# Swapping side chains on a nanobody against a polymerase beta domain protein

The target was a bacterial DNA polymerase beta domain-containing protein, and the binder was a 113-residue nanobody. All structures and binding outcomes here came from a structure prediction model, with nothing measured in an assay.

Target sequence: MATVGIQEQIKEICKKIVNKFHPEKIILFGSYAYGEPNQYSDVDLFVVMPFKGSSLSQVAKIITRTKPDFALDLIVCTPEQLKEKLAIHDRFIQTIVQKGKIAYEAKHD

Starting nanobody: DVQLVESGGGLVQPGGSLRLSCAASESIYFLGRMAWYRQGPGEQRELVAVIRLDGSTNYADSVKGRFTISRDNAKNMVYLLMSNLRPEDTAVYYCNRNPDAPWGQGTQVTVSS

Backbone model:
């Protein structure tokens, strides 16, 4: 039985998130986007989608419903939160947006 | 920007123990995984331990069985319990979620007889 590569696992988890949660955008960041990953590196995904409640609760919902079998680090923001962070020049969020790789982007109407 | 404050370092004898603490000023750095890194004299910063939201952990081989990472999400705290310390564990220890996030000042751990 062949082992699925990490790039295929990233594609697969993104498809699951899109199908179950219909995000506006998913950005791959960190070592798998612009660094040098090793066998201990997490896959880092930034998900932009509307949600109610805390970001912590929303991350937990996504993990529970997609059940990744690899090391995945998720950050989730609403479109409003993203706009606010960019407006105040949050360095971490700016780096994700500027250097990350868009894994999914919804078409706007 | 979120600030990270590491504490709990010090001078300890080989075989000793220390507990490091990391306090974050905002919860955004505790939305996902948190990690401890260390940088020895003349060395690059290296990953030591990772803890994720679901409590799962990973450790560098050099510290497995001796170090334990834990977190308290309600207090925005991450901890590193270090046991059976060795001279090669001497370093400045930092907490962070990713190398891209701003770094704190770190806390010095010195293991010397």
């Amino acid at each position: 039985m062949a082992t699925v590569g990490i790039q295929e696992q990233i594609k697969e988890i993104c498809k699951k998130i899109v199908n179950k949660f219909h995000p506006e955008k998913i950005i791959l960041f960190g070592s798998y986007a612009y660094g040098e990953p090793n066998q201990y590196s997490d896959v880092d995904l930034f998900v932009v989608m509307p949600f109610k409640g805390s970001s912590l609760s929303q991350v937990a919902k996504i993990i529970t419903r997609t059940k990744p079998d690899f090391a995945l680090d998720l950050i989730v923001c609403t479109p409003e939160q993203l706009k606010e962070k960019l407006a105040i020049h949050d360095r971490f969020i700016q780096t994700i947006v500027q250097k990350g790789k868009i894994a999914y982007e919804a078409k706007h109407d | 920007d979120v600030q990270l404050v590491e504490s709990g370092g010090g001078l300890v004898q080989p075989g000793g123990s220390l507990r490091l603490s990391c306090a974050a000023s905002e919860s955004i750095y505790f939305l996902g995984r948190m990690a401890w890194y260390r940088q020895g004299p003349g060395e690059q910063r290296e990953l030591v331990a990772v803890i994720r939201l679901d409590g799962s952990t990973n450790y560098a081989d050099s510290v497995k069985g001796r170090f334990t990472i834990s977190r308290d999400n309600a207090k925005n705290m991450v901890y590193l319990l270090m046991s059976n310390l060795r001279p090669e564990d001497t370093a400045v220890y930092y907490c962070n979620r990713n190398p891209d996030a701003p770094w704190g000042q770190g806390t010095q751990v010195t293991v010397s007889s």

Residues are numbered sequentially along each chain, not by an antibody scheme. The target's site combined three aspartates (D42 in a loop, D44 and D73 in strands) with greasy side chains, including L56, V59 and F92 on helices, I75 on a strand and F29 in a loop.

At the start, the nanobody's R33 and R52 formed salt bridges with target D42, its R97 paired with D73, and its N98 hydrogen bonded to D44. Each design was built from, and compared with, the best so far: the parent.

## Design 1: R97D and A101V

Swapping in R97D and A101V, both in CDR3, made the nanobody far less likely to bind, by the model. In the parent, R97 paired with target D73 and packed against I75 and F92, while A101 touched F92. The variant could not be placed reliably. An aspartate facing D73 would probably repel it, though the valine's share was not isolated.

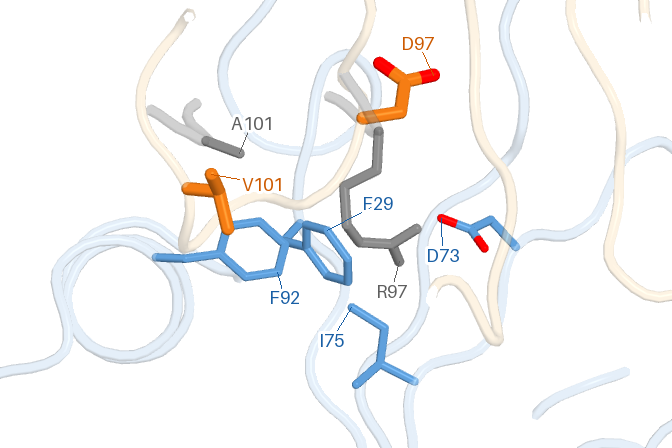
R97D and A101V laid onto the parent's pose near target F29, D73, I75 and F92, with old side chains gray, new ones orange and target residues blue. Each close-up shows one of several predicted models, with close polar atoms joined by dashes; the text counts only contacts that most of the models share.

## Design 2: F30L, L53I and N98R

With F30L, L53I and N98R, the nanobody was expected to be a weaker binder. Its F30 (CDR1) had grazed target L56, L53 (CDR2) had rested on L56 and V59, and N98 had hydrogen bonded to D44. No trustworthy pose emerged, so the loss could not be traced to one swap.

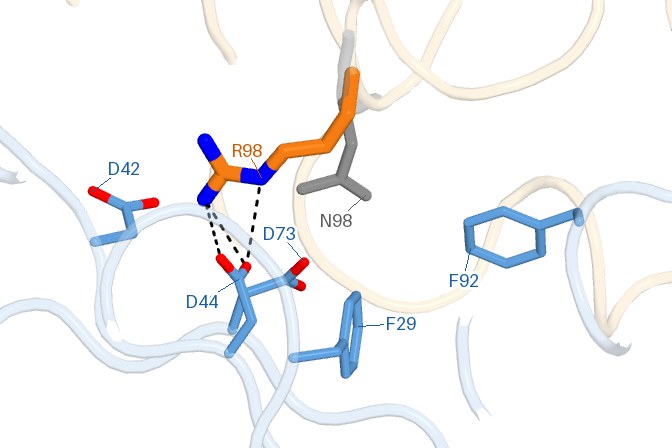
N98R near target F29, D42, D44, D73 and F92.

## Design 3: R33L

The single CDR1 swap R33L gave what was expected to be a much weaker binder. R33 had lain against target D42 and D73, with a salt bridge to the first and a backbone hydrogen bond to the second. The model found no convincing pose with leucine, probably because a greasy side chain cannot compensate those charges.

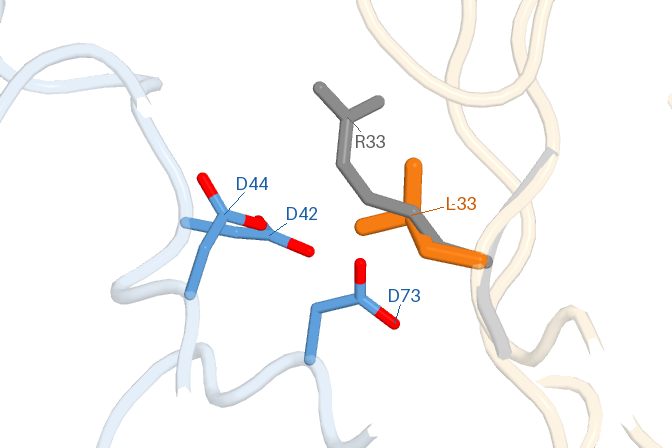
R33L laid onto the parent's pose near target D42, D44 and D73.

## Design 4: G32R and R33V

G32R and R33V together left the nanobody far less likely to bind, by the model. Its G32 had only brushed target D73 and L74, and the new complex was too uncertain to read. Valine gave up the charge that paired with D42, and an arginine one position earlier apparently could not stand in.

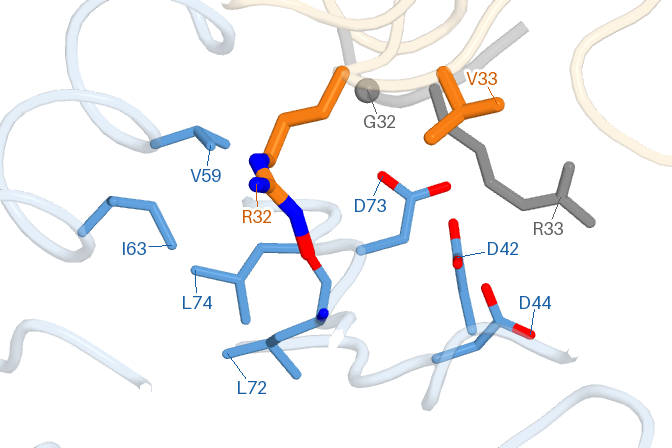
G32R and R33V near target D42, D44, D73 and L74.

## Design 5: R52K and R97W

A design carrying R52K in CDR2 and R97W in CDR3 was expected to bind much more weakly. The two arginines had formed salt bridges with target D42 and D73, respectively. Lysine keeps the charge but offers fewer hydrogen bonds, while tryptophan is neutral. Without a dependable pose, their effects could not be separated.

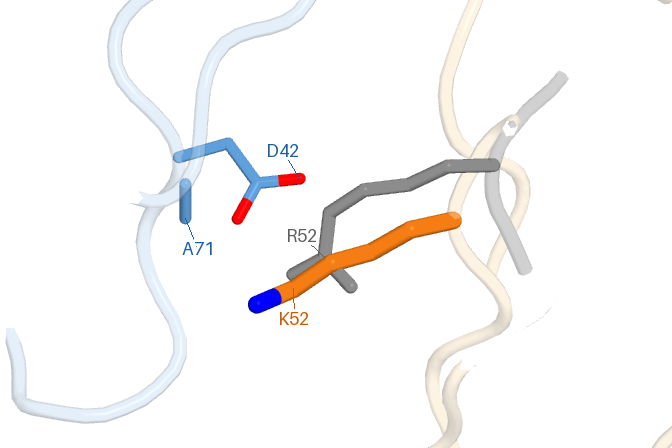
R52K near target D42 and A71.

## Design 6: E26Y

By the model, E26Y in CDR1 made binding less likely. E26 had formed a salt bridge with target K85, which neutral tyrosine cannot do. That may explain the decline, although the variant's position on the target was unresolved.

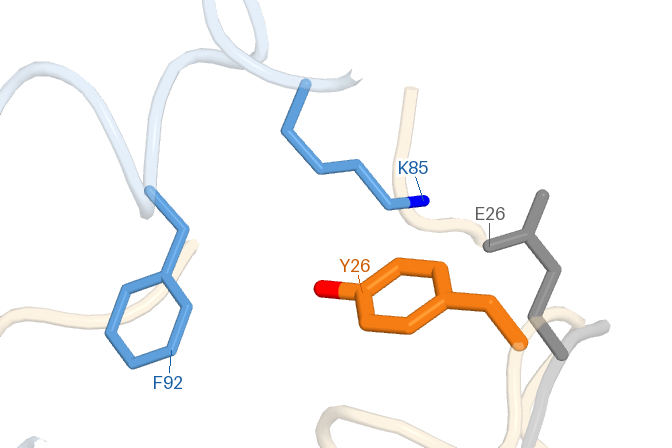
E26Y near target K85 and F92.

## Design 7: L53V, R97W and N98H

Combining L53V, R97W and N98H produced an expected stronger binder, which became the parent. H98 kept the hydrogen bond to target D44 and added packing against F29 and F92. Histidine plausibly suited this spot because its ring is both flat and polar.

V53 kept target V59 but let go of L56. W97 lay on F92 without the old contacts to D73 and I75, and the nanobody's D100 also reached F92. The gain belonged to the three swaps as a set.

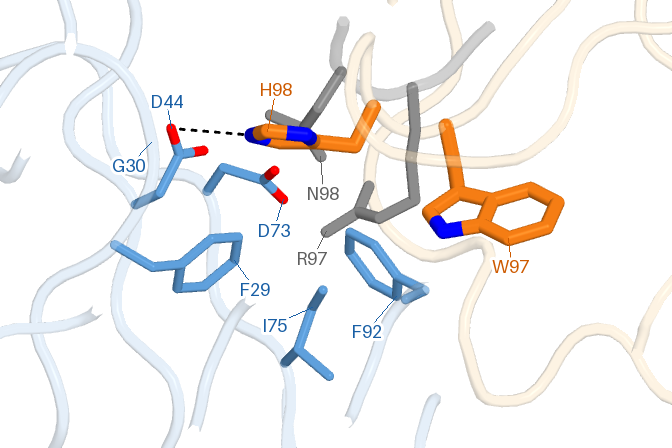
N98H and R97W near target F29, D44, D73, I75 and F92.

## Design 8: V53L and H98Y

After V53L and H98Y, the nanobody was far less likely to bind, by the model. V53 had touched target V59, and H98 had contacted F29, F92 and D44. No reliable complex was predicted. Leucine had sat at position 53 in the starting interface, so suspicion fell on the longer tyrosine, though it was not tested alone.

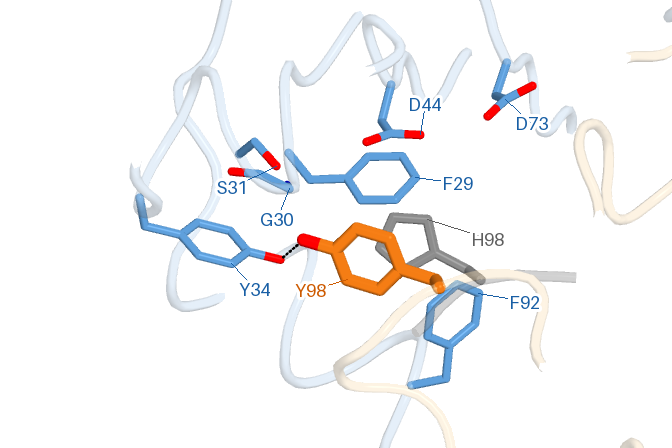
H98Y near target F29, Y34, D44, D73 and F92.

## Design 9: R33P and D54E

The pair R33P and D54E was expected to make a much weaker binder. R33 had been bridging to target D42 and packing on D73, whereas D54 in CDR2 had no lasting contact. The model could not settle on a pose. Proline removes the charge and constrains the backbone, making it the likelier cause.

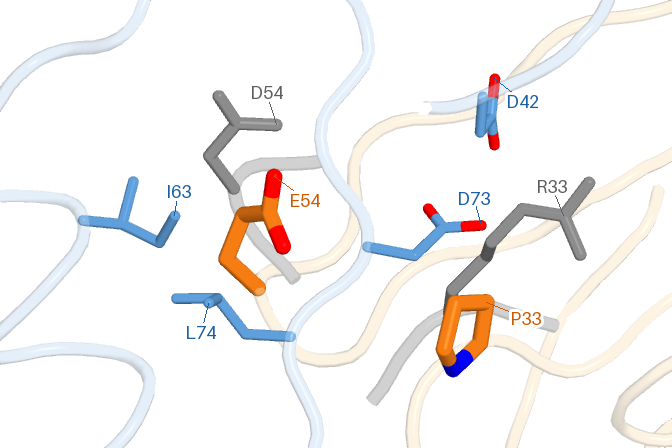
R33P and D54E near target D42, I63, D73 and L74.

## Design 10: F30L, G32K and D54Y

F30L, G32K and D54Y made binding far less likely, by the model. In the parent, F30 and D54 had no stable target contact and G32 only skimmed target L56, so lost contacts explained little. Lysine might have crowded the space left by glycine, but there was no credible pose to check.

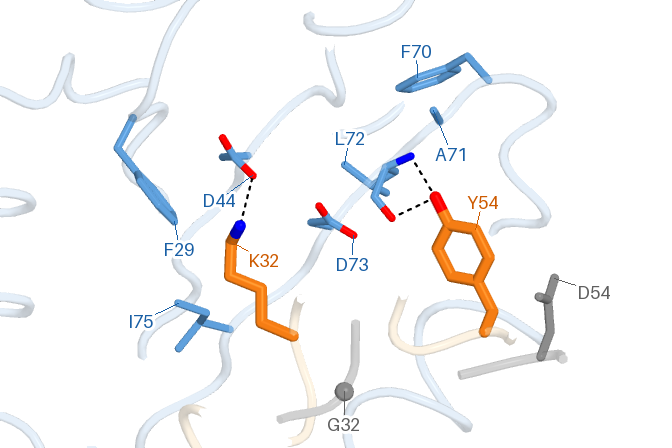
G32K and D54Y near target D44, A71, L72, D73 and I75.

## Design 11: W97R

Reverting one residue with W97R yielded an expected stronger binder and the next parent. Tryptophan had packed on target F92. Arginine instead formed a salt bridge with D73, hydrogen bonded to the backbone of L74 and packed on I75. Its long stem and charged tip seemed well matched to this partly greasy, partly acidic strand. The comparison also suggested that design 7 had gained despite its tryptophan.

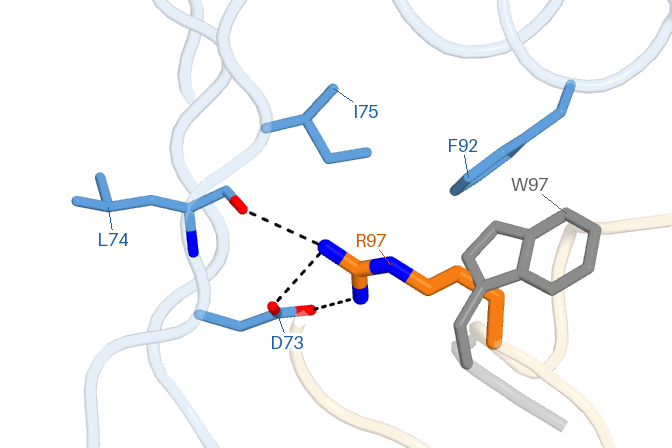
W97R near target D73, L74, I75 and F92.

## Design 12: R97D

On its own, R97D was expected to give a far weaker binder. All three arginine contacts disappeared, and D97 sat close to the like charge of target D73. The nanobody's L31 picked up I75, but its D100 stopped packing on Y34 and T95, and D1 lost a hydrogen bond to the R91 backbone. This supported the repulsion suspected in design 1.

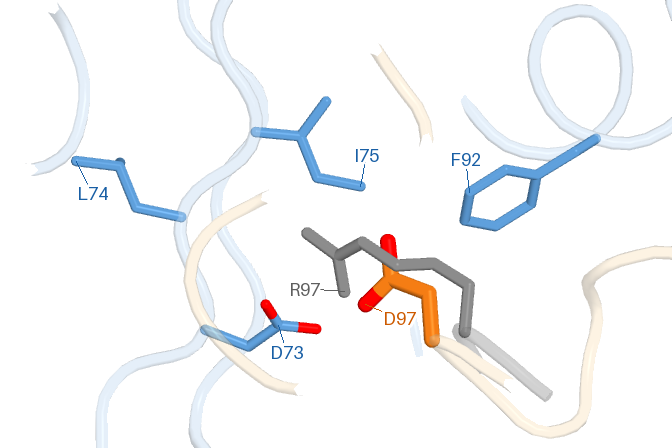
R97D near target D73, L74, I75 and F92.

## Design 13: Y29M, L31T and A101R

The model rated a design with Y29M, L31T and A101R far less likely to bind. The nanobody's Y29 (CDR1) had hydrogen bonded to target D90 and packed on F92, while methionine held no consistent contact. T31 packed on S55 and L56, where leucine had just grazed L56, and R101 still touched F92. Losing the tyrosine was a plausible cause, though not an isolated one.

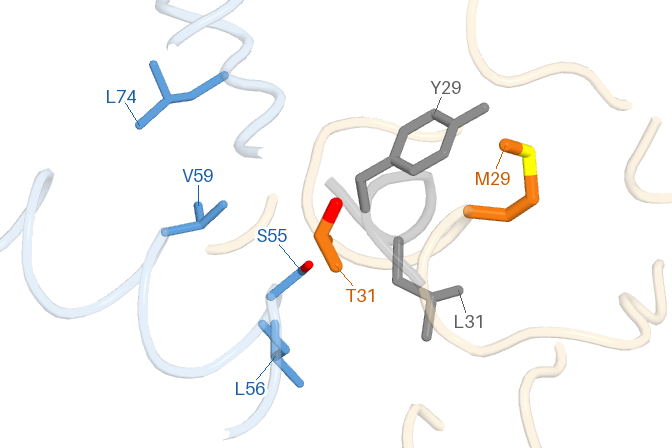
Y29M and L31T near target S55, L56, V59 and L74, with the parent laid onto the new pose.

## Design 14: V53Y, H98N and P102W

With V53Y, H98N and P102W, the expectation was a much weaker binder. Y53 met target I63 instead of L56 and V59. N98 only brushed target F29, G30 and D44, without histidine's packing or hydrogen bond, while W102 touched R91 as proline had. The nanobody's D100 also lost Y34 and F92. New CDR1 contacts with C77 and D90 apparently did not make up for the looser CDR3.

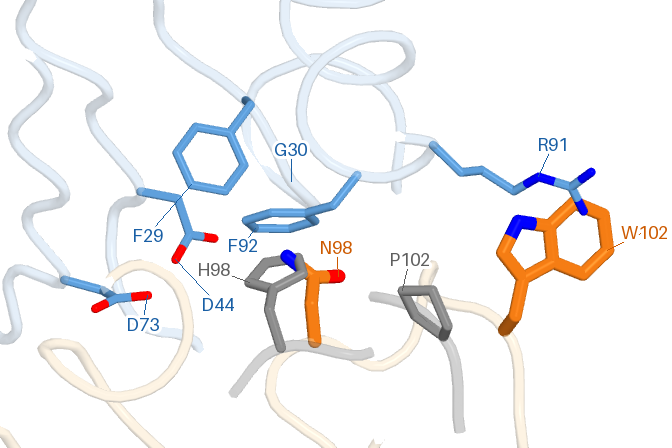
H98N and P102W near target F29, G30, D44, R91 and F92.

## Design 15: I28Y and F30G

Two CDR1 swaps, I28Y and F30G, made the nanobody more likely to bind, by the model, and were carried forward. I28 had only grazed target K85, and neither the new Y28 nor the old F30 held a persistent contact. The nanobody's G30, however, made a backbone hydrogen bond to target S55. Glycine's flexibility may have let the loop approach that helix, though neither swap was tested alone. Framework L47 also gained target Y40, while D1 lost its bond to R91.

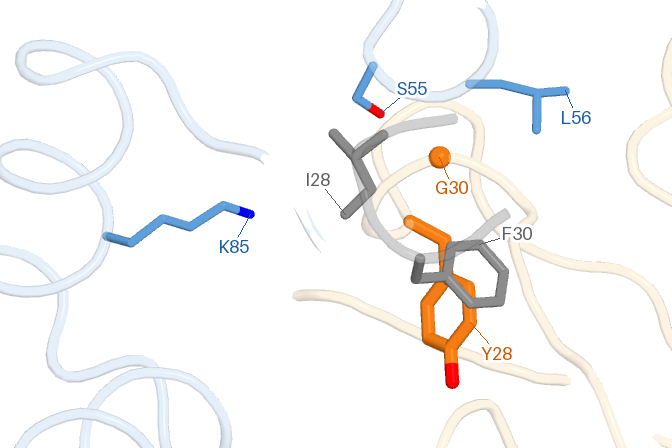
I28Y and F30G near target S55, L56 and K85.

## Design 16: G30H and G32Y

Replacing two glycines through G30H and G32Y was expected to leave a far weaker binder. H30 lost the bond to target S55. Y32 packed on S55 and I75, where glycine had merely skimmed L56, but the nanobody's Y29 came off F92 and I93 and its framework N73 came off L56. The added bulk may have displaced CDR1.

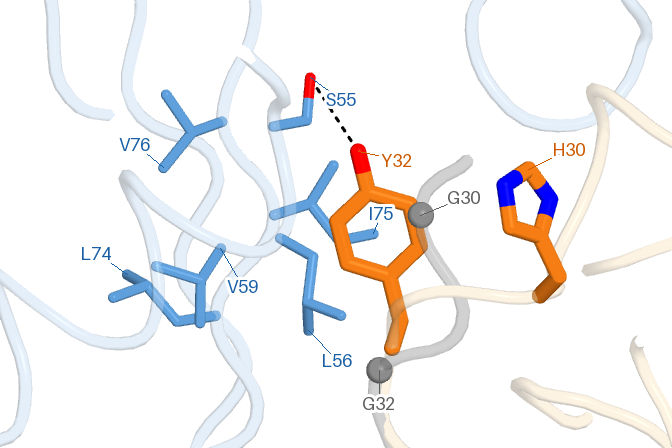
G30H and G32Y near target S55, L56, V59 and I75.

## Design 17: Y29F, R33H and R52P

Y29F, R33H and R52P together made binding much less likely, by the model. Lacking a hydroxyl, the nanobody's F29 lost the hydrogen bond to target D90 and packed on C77 and K85 instead of D90, F92 and I93. H33 hydrogen bonded to D42 and still touched D73, but P52 made no lasting contact. Both salt bridges to D42 were gone, and any of these losses could have contributed.

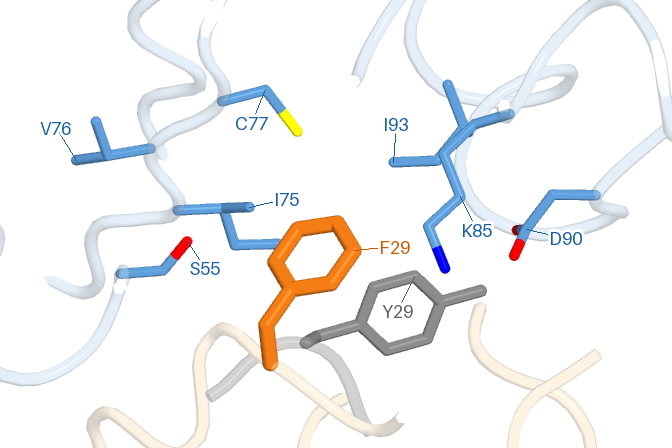
Y29F near target C77, K85, D90 and I93.

## Design 18: H98R

The lone swap H98R was expected to produce a much weaker binder. Yet arginine kept the packing on target F29 and F92 and replaced the hydrogen bond to D44 with a salt bridge, so its own contacts did not explain the result. The nanobody gained contacts through Y29, R33 and V53, but its D100 lost target Y34 and T95. The longer side chain may have unsettled CDR3.

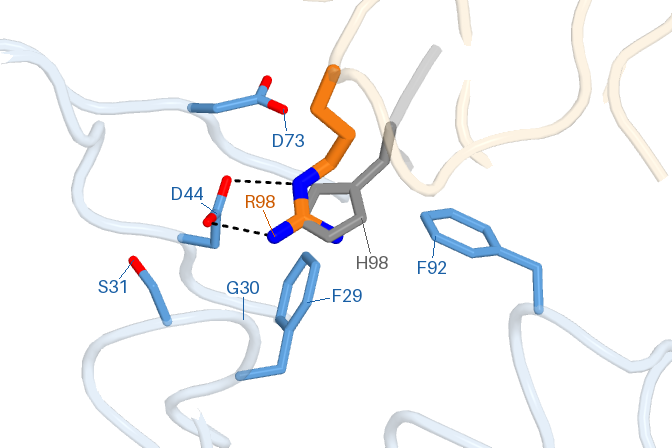
H98R near target F29, D44, D73 and F92.

## What this target wants from a binder

The best overall was design 15, which differed from the start by I28Y, F30G, L53V and N98H. It was expected to be a far stronger binder than the starting nanobody, and its interface was predicted with confidence.

Final nanobody: DVQLVESGGGLVQPGGSLRLSCAASESYYGLGRMAWYRQGPGEQRELVAVIRVDGSTNYADSVKGRFTISRDNAKNMVYLLMSNLRPEDTAVYYCNRHPDAPWGQGTQVTVSS

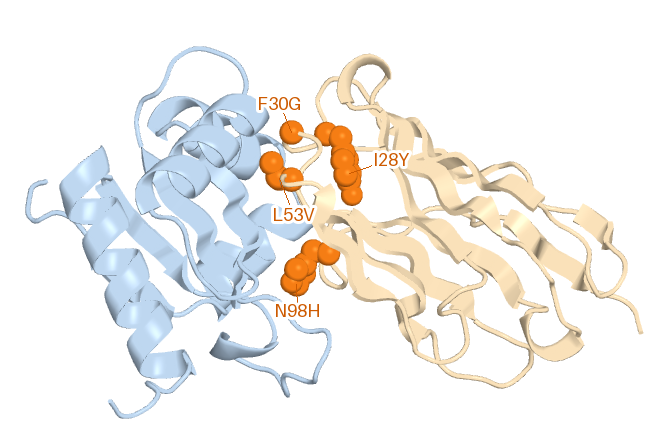
The final complex, with the target pale blue, the nanobody pale orange and side chains that differ from the start as orange spheres.

The predictions favored arginines facing the target's aspartates: nanobody R33 and R52 at D42, and R97 at D73. Single swaps supported R33 and R97, while R52 was only changed alongside other residues. At position 98 they favored histidine, compact enough to sit against target F29 and F92 while bonding to D44. Nearby, the nanobody's D100 and A101 also covered F92.

On evidence from combined swaps, the predictions also favored tyrosine at nanobody position 29, bonding to target D90 and packing on F92 and I93. They preferred glycines at 30 and 32, and a small greasy residue at 53 beside target L56.

The things to avoid, by the model, were an acid at 97, loss of the arginine at 33, and bulk at 32 or 98. Even a new salt bridge, as at position 98, did not guarantee better predicted binding.